The site on the Bacteroidales addiction module toxin RelE poses a mixed chemical problem. A nanobody has to cover a hydrophobic patch on a helix, accommodate the acidic side chains nearby, and find hydrogen-bond partners along a strand and its adjoining loop.

Target sequence: MPTFVLENIEGVNGKQQFDKLIVDGDCPFDRFEEEIETCYKSELVGIYAVMNEVASLKSVPFAKFHFYDNAKGGYREFEFKSKHLRVYGIEQPGGKIVITGGTKANQKKDESYFRRLKDEYIRSKEQQEK

Starting nanobody: QLQLVESGGGLVQPGGSLRLSCEASGFPVSTNGVGWYRQAPGKQRELVAFITRGGLALYADSVKGRFTISRDNAKNTVYLQMNSLRPEDTAIYYCAKRPRIIREFYGEDNYYWGKGTPVTVSS

Folding the sequences together gives this model.
Amino acid sequence: MPTFVLENIEGVNGKQQFDKLIVDGDCPFDRFEEEIETCYKSELVGIYAVMNEVASLKSVPFAKFHFYDNAKGGYREFEFKSKHLRVYGIEQPGGKIVITGGTKANQKKDESYFRRLKDEYIRSKEQQEK
Amino acid sequence: QLQLVESGGGLVQPGGSLRLSCEASGFPVSTNGVGWYRQAPGKQRELVAFITRGGLALYADSVKGRFTISRDNAKNTVYLQMNSLRPEDTAIYYCAKRPRIIREFYGEDNYYWGKGTPVTVSS
């Protein structure tokens, strides 16, 4: 079972807590930010702006941010979107957790990785709560 | 121990420029987000600009196009270039590493503000 840690997302401030998931000392969202192509970095700045709006409890267009219809045990999945980028996470009591990011071109692989990490995190929390 | 030391503030005429410096110790600016904040008399401290660990620059709407945040990893320093200054930019400017909320698995938060550098813009 990996070790999971939550750390707040620098650059996102608001009423709702935004954290990023750290898995065995490595942060998939930070790696995503470091590795994306330079031509897409301005899109990620846009996603940070939408995160700040959501953290301030503002309404945003569905095309930029939405929940999936798959809540289990209070863990709704969400995604932030730009033309080429996707950022995935879950909502839980206490706020939102960003788990990983990816591209539209790799969406199937990136979503599979996201859901694997999410399931492991949820299982870890449920075992600790027993 | 984390430290942040601001410098470069001063008195400047409207339309003028200043460059603020924030020298960090105890953590690398290359892998940590650092923000510039300001507080005018009687107002709350507000975020002005933020550079993420990945090097993305984020700005408050009031300063977009006039201010530029950057970093020099070799000097462990973050800069704020302030151009086209206005009287409403008058404030004490602080750099900071945001509080880390480390839940369940890590020890203490390591959060630090600098002492601030005053900037006055007046005709």

Numbering is sequential along each chain. Initially, the binder's CDR2 rests Leu56 and Leu58 on target Val45 and Tyr48, while CDR3 follows the target from Leu6 to Val12. All structures and binding outcomes here are computational estimates, and none has been measured. The starting nanobody is the current lead until a trial improves on it.

## Trial 1: positions 50 and 53

Phe50→Asp + Arg53→Lys lowers predicted affinity. Phe50 originally covers target Glu10 and Gly11, and Arg53 forms salt bridges with target Asp30 and Glu34. The variant cannot be placed reliably, but an aspartate beside Glu10 would plausibly be repelled.

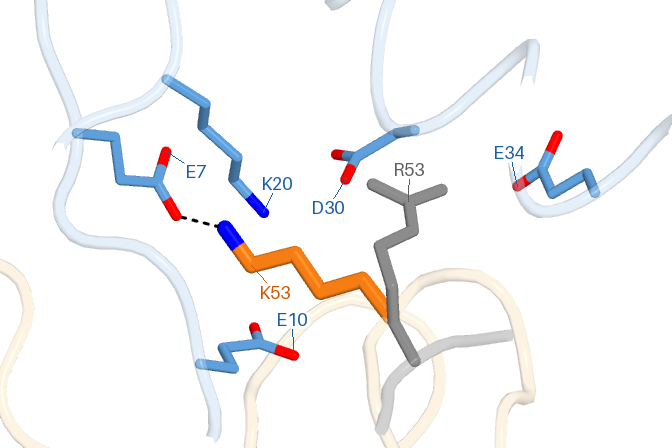
Arg53→Lys near target Lys20, Asp30 and Glu34, with the old side chain gray, the new one orange and target residues blue. Here and below, any dashes link polar atoms that lie close in one sampled model; a bond that most other predictions lack is treated as absent in the text.

## Trial 2: positions 33 and 56

With Gly33→Met + Leu56→Phe, predicted binding is reduced. In the current lead, the Gly33 backbone hydrogen-bonds to target Glu10, and Leu56 nestles among target Glu33, Lys41, Leu44, Val45 and Tyr48. Either larger side chain might crowd the interface, though no dependable model emerges to show it.

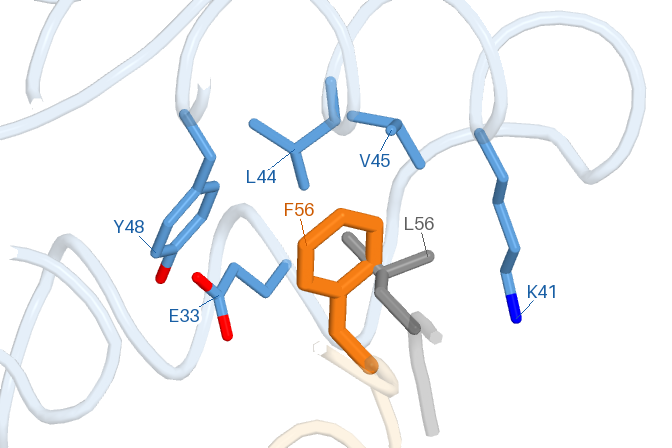
Leu56→Phe among target Glu33, Lys41, Leu44, Val45 and Tyr48.

## Trial 3: positions 101 and 106

Ile101→Val + Tyr106→Pro raises predicted affinity and becomes the current lead. Where Ile101 only grazes the strand, Val101 lies against target Asn8 and pairs with its backbone. Position 106 makes no lasting contact before or after, although proline might help by restricting the loop.

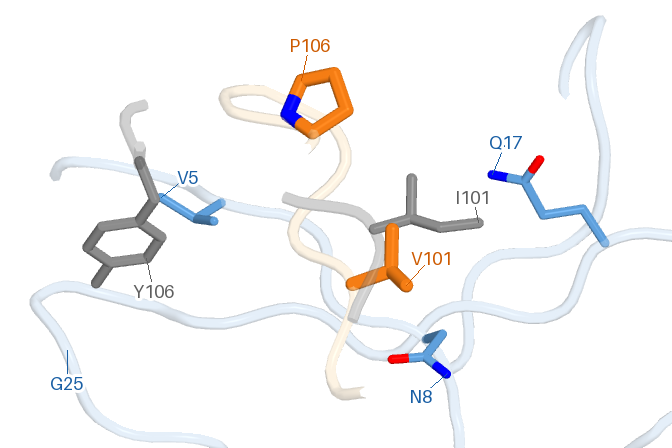
Ile101→Val + Tyr106→Pro with target Val5, Asn8 and Gln17.

## Trial 4: positions 56 and 98

Leu56→Phe + Arg98→Lys leaves predicted binding essentially unchanged, and neither is kept. Phe56 loses target Glu33 and Tyr48, and binder Thr52 loses its bond to Glu33. Lys98 trades a hydrogen bond with target Asn13 for bonds to the Ile9 and Val12 backbones. New bonds from binder Asp109 and Tyr111 may offset the losses.

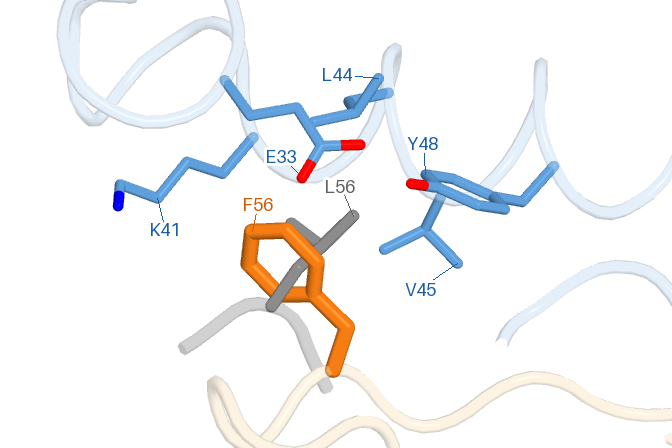
Leu56→Phe beside target Lys41, Leu44, Val45 and Tyr48.

## Trial 5: positions 99 and 101

The predicted effect of Pro99→Glu + Val101→Lys is positive, and both carry forward. Their own contacts do not explain it: Glu99 has no steady partner, and Lys101 gives up the bonds to target Asn8. The loop may settle better overall, since binder Pro106, Gly107 and Asp109 now reach target Leu6, Gln17 and Asn8, respectively.

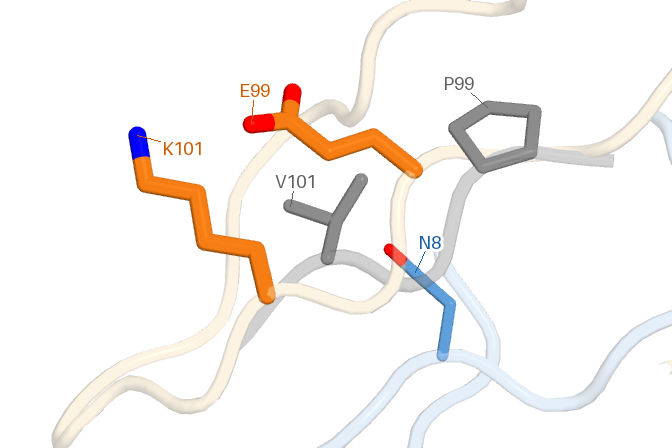
Pro99→Glu + Val101→Lys around target Asn8.

## Trial 6: positions 56 and 98

After Leu56→Tyr + Arg98→Leu, predicted affinity falls sharply. The variant's placement is uncertain, but a leucine side chain cannot reproduce Arg98's hydrogen bonds to target Asn13 and the Val12 backbone. Tyrosine may also be too bulky for Leu56's place on the helix.

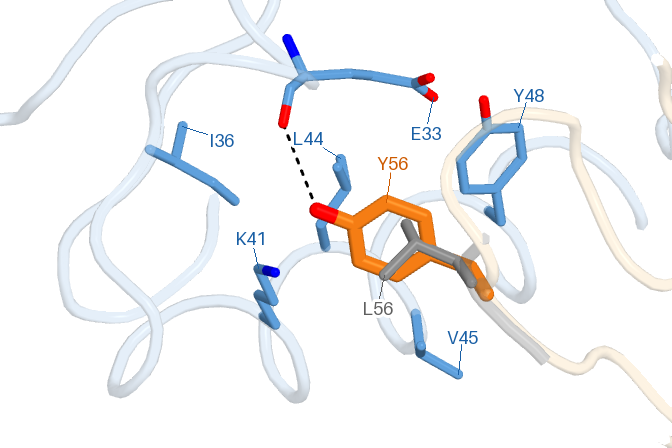
Leu56→Tyr among target Glu33, Ile36, Leu44, Val45 and Tyr48.

## Trial 7: positions 104 and 106

Glu104→Thr + Pro106→His has a roughly neutral predicted effect, so the current lead stays. Position 104 remains peripheral. His106 exchanges proline's contacts with target Leu6 and Gln92 for packing around Gln17 and Ile97 and a hydrogen bond to Asp19, apparently an even trade.

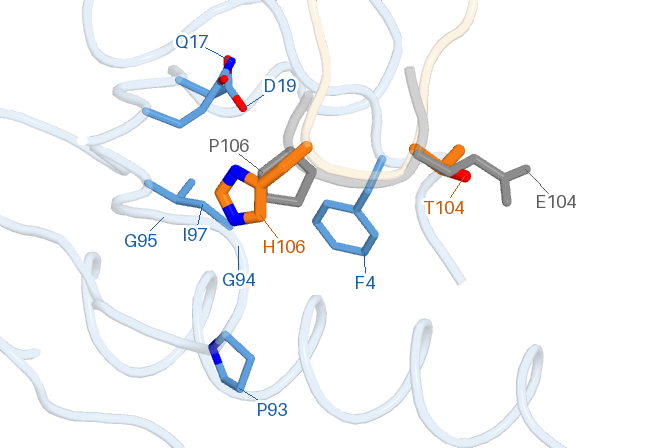
Glu104→Thr + Pro106→His with target Phe4, Gln17, Asp19 and Ile97.

## Trial 8: positions 101 and 103

With Lys101→Leu + Arg103→His, predicted affinity decreases. Position 101 still only brushes the strand. His103 stays against target Leu6 but lacks arginine's backbone pairing there and its salt bridge to target Asp19, making it the likelier cause. Binder Asp109 also leaves target Asn8.

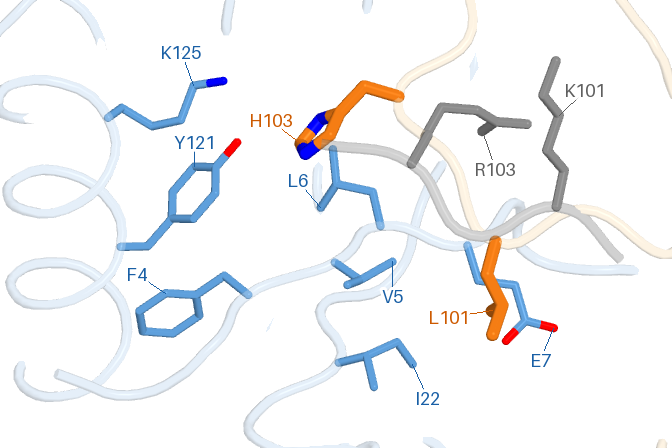
Lys101→Leu + Arg103→His along target Val5, Leu6 and Glu7.

## Trial 9: positions 58 and 100

Leu58→Asp + Arg100→Gly has a strongly negative predicted effect. No trustworthy complex results, but both changes look costly. Aspartate brings charge where Leu58 covers target Val45 and Tyr48, and glycine removes the salt bridge to target Glu7.

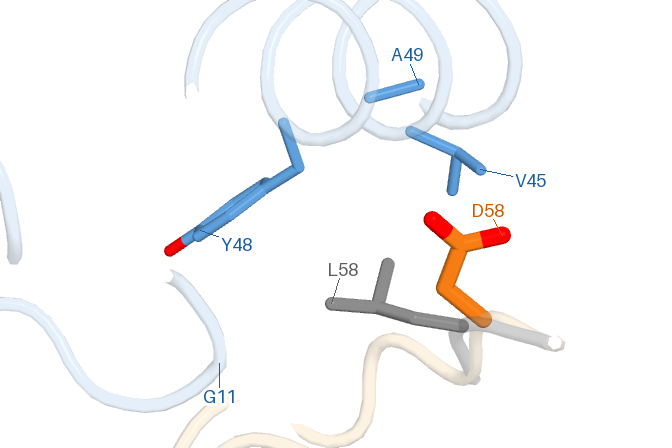
Leu58→Asp, laid onto the earlier design's pose, near target Gly11, Val45 and Tyr48.

## Trial 10: positions 107 and 111

Gly107→Leu + Tyr111→Thr reduces predicted binding. The Gly107 backbone bond to target Gln17 and the Tyr111 bond to target Asn13 disappear without replacement. Binder Pro106 and Asp109 also lose packing, suggesting a wider disturbance of the loop.

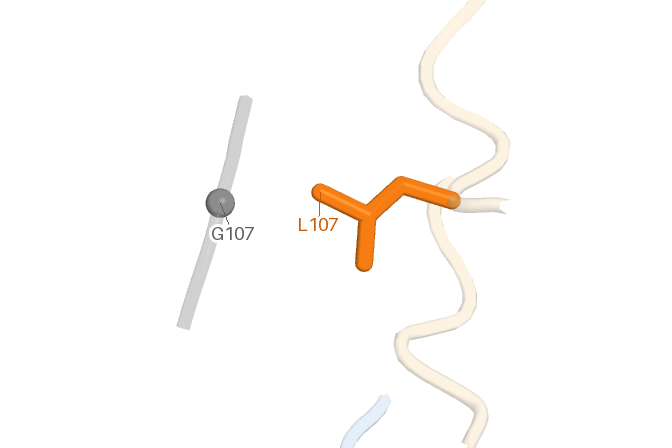
Gly107→Leu, with the old binder laid onto the new pose and no target residue close enough to draw.

## Trial 11: positions 58 and 100

For Leu58→Tyr + Arg100→Gln, predicted affinity falls. Tyr58 gains a hydrogen bond to the target's Gly11 backbone but leaves Val45. Neutral Gln100 cannot keep the salt bridge to target Glu7, and binder Arg103 loses its bridge to target Asp19. The new bond seemingly fails to repay these losses.

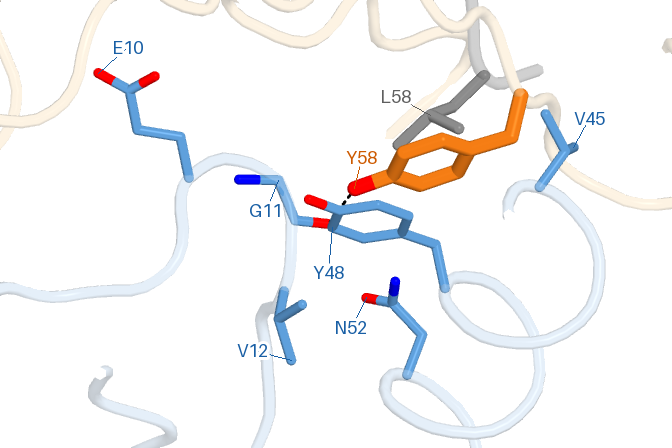
Leu58→Tyr with target Gly11, Val45 and Tyr48.

## Trial 12: positions 56 and 58

Leu56→Arg + Leu58→Ile greatly reduces predicted binding. Both leucines cover target Val45 and Tyr48 in the current lead. Arginine brings charge to this patch, and isoleucine branches closer to the backbone. Either could spoil the fit, but the variant's geometry is unresolved.

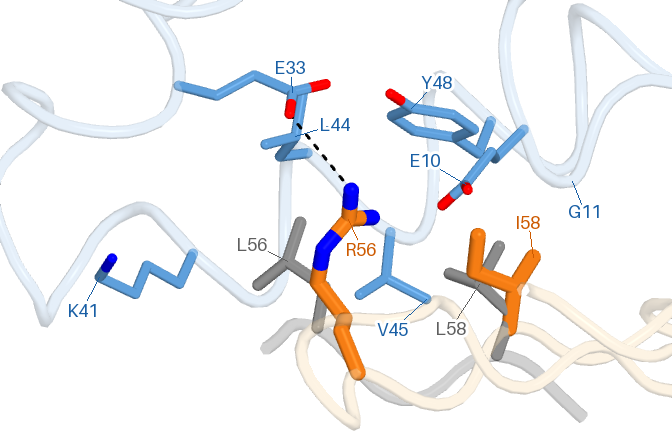
Leu56→Arg + Leu58→Ile near target Lys41, Leu44, Val45 and Tyr48.

## Trial 13: positions 54 and 102

With Gly54→His + Ile102→Leu, predicted affinity increases, and both enter the current lead. Glycine scarcely reaches target Glu33, whereas histidine lies against Asp30, Glu33 and Glu34. Leu102 keeps target Val5 and adds Glu7. This broader coverage appears to outweigh binder Leu56 losing target Glu33 and binder Arg103 losing its salt bridge.

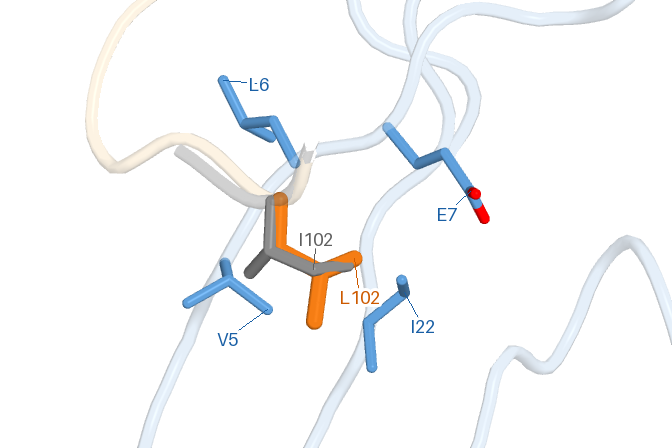
Ile102→Leu beside target Val5, Leu6, Glu7 and Ile22.

## Trial 14: positions 103 and 107

Arg103→Phe + Gly107→Arg sends predicted affinity steeply down. Both original residues bond through their backbones, Arg103 to target Leu6 and Gly107 now to target Asn8. The replacements may disfavor that loop shape, although the modelled complex is too uncertain to tell.

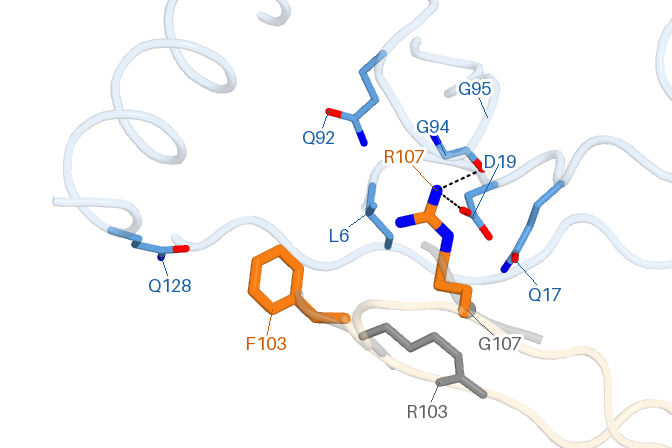
Arg103→Phe + Gly107→Arg with target Leu6, Gln17, Asp19 and Gln92.

## Trial 15: positions 50 and 101

The predicted effect of Phe50→Asn + Lys101→His is negative. Asn50 keeps target Gly11 but loses Glu10, which also loses its bond to binder Gly33. Position 101 remains marginal, so the missing aromatic ring is the more plausible cause.

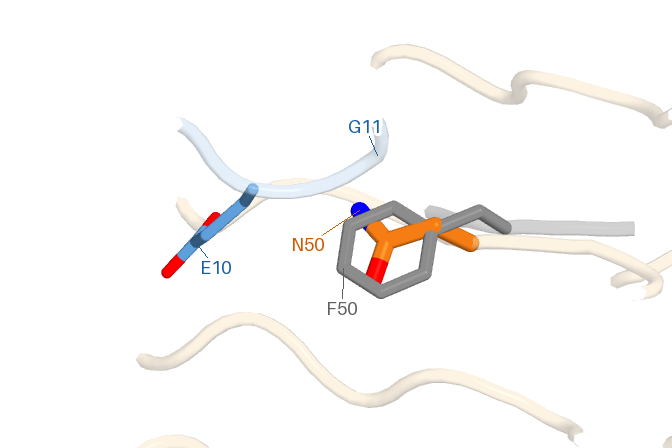
Phe50→Asn beside target Glu10 and Gly11.

## Trial 16: positions 56 and 58

With Leu56→Phe + Leu58→Phe, predicted binding is greatly reduced. Phe58 keeps leucine's partners, but Phe56 trades target Tyr48 for Lys41, and binder Thr52 and Arg98 each lose hydrogen bonding. Because Phe56 is tolerated in trial 4's different setting, two neighboring rings may be too much for this patch.

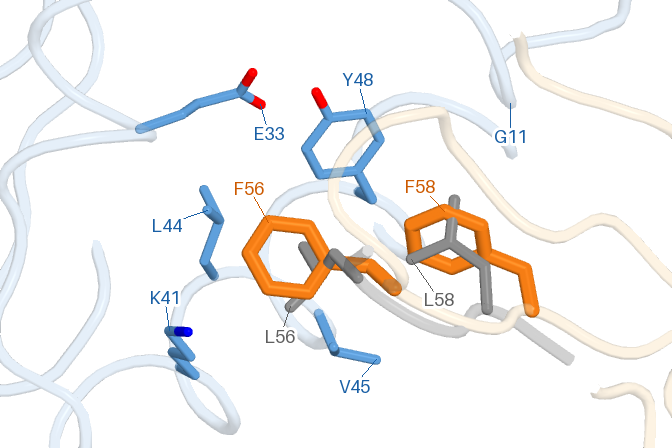
Leu56→Phe + Leu58→Phe with target Lys41, Leu44, Val45 and Tyr48.

## Trial 17: positions 56 and 109

Leu56→Glu + Asp109→Asn causes a large decrease in predicted affinity. Glu56 gains a salt bridge to target Lys41 but abandons Leu44 and Tyr48, while binder Thr52, His54 and Arg98 also lose contacts. Asn109 keeps target Asn8 and adds a backbone bond, so the lost hydrophobic packing is the likelier cause.

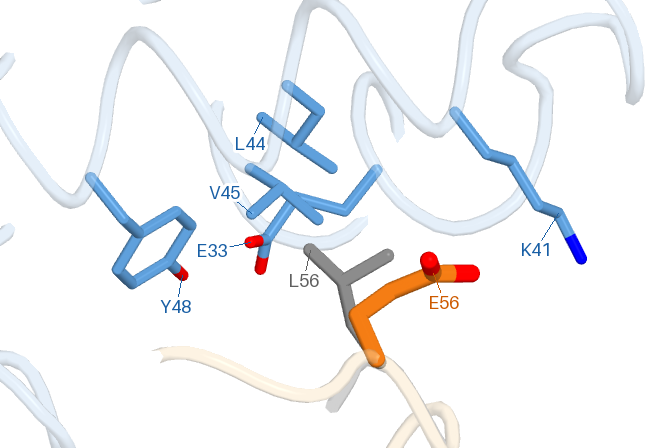
Leu56→Glu among target Glu33, Lys41, Leu44, Val45 and Tyr48.

## What the predictions favor

The best design comes from trial 13, with predicted binding far above the start. It carries Gly54→His + Pro99→Glu + Ile101→Lys + Ile102→Leu + Tyr106→Pro.

Final sequence: QLQLVESGGGLVQPGGSLRLSCEASGFPVSTNGVGWYRQAPGKQRELVAFITRHGLALYADSVKGRFTISRDNAKNTVYLQMNSLRPEDTAIYYCAKRERKLREFPGEDNYYWGKGTPVTVSS

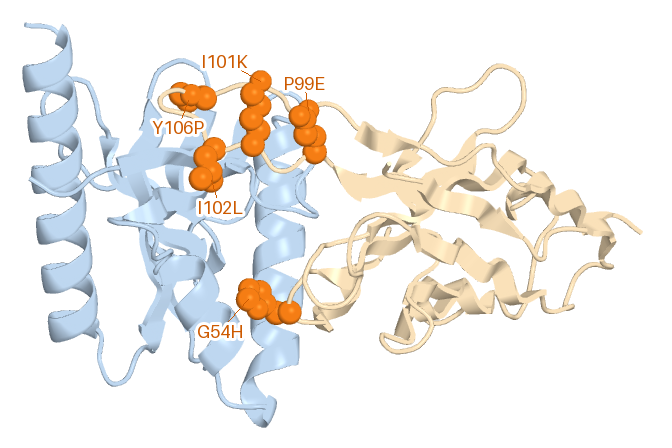
The final complex, with the target pale blue, the binder pale orange and side chains that differ from the start as orange spheres.

Substitutions come in pairs throughout, so individual preferences are inferences. In CDR2, the predictions favor leucines at 56 and 58 over target Val45 and Tyr48, and aromatic Phe50 over target Glu10 and Gly11. Polar or basic Thr52, Arg53 and His54 suit the target's acidic helix face.

In CDR3, they favor a basic hydrogen-bond donor at 98, Arg100 opposite target Glu7, and aliphatic Leu102 against target Val5. They also favor keeping the backbone bonds of binder Arg103 and Gly107, and the bond from Tyr111 to target Asn13. Binder positions 104 and 106 appear more permissive.

The models argue against charge or paired aromatic rings at binder positions 56 and 58, small polar residues at 50, and bulk at 107. Here, a new salt bridge or hydrogen bond is not expected to make up for lost packing on the hydrophobic patch.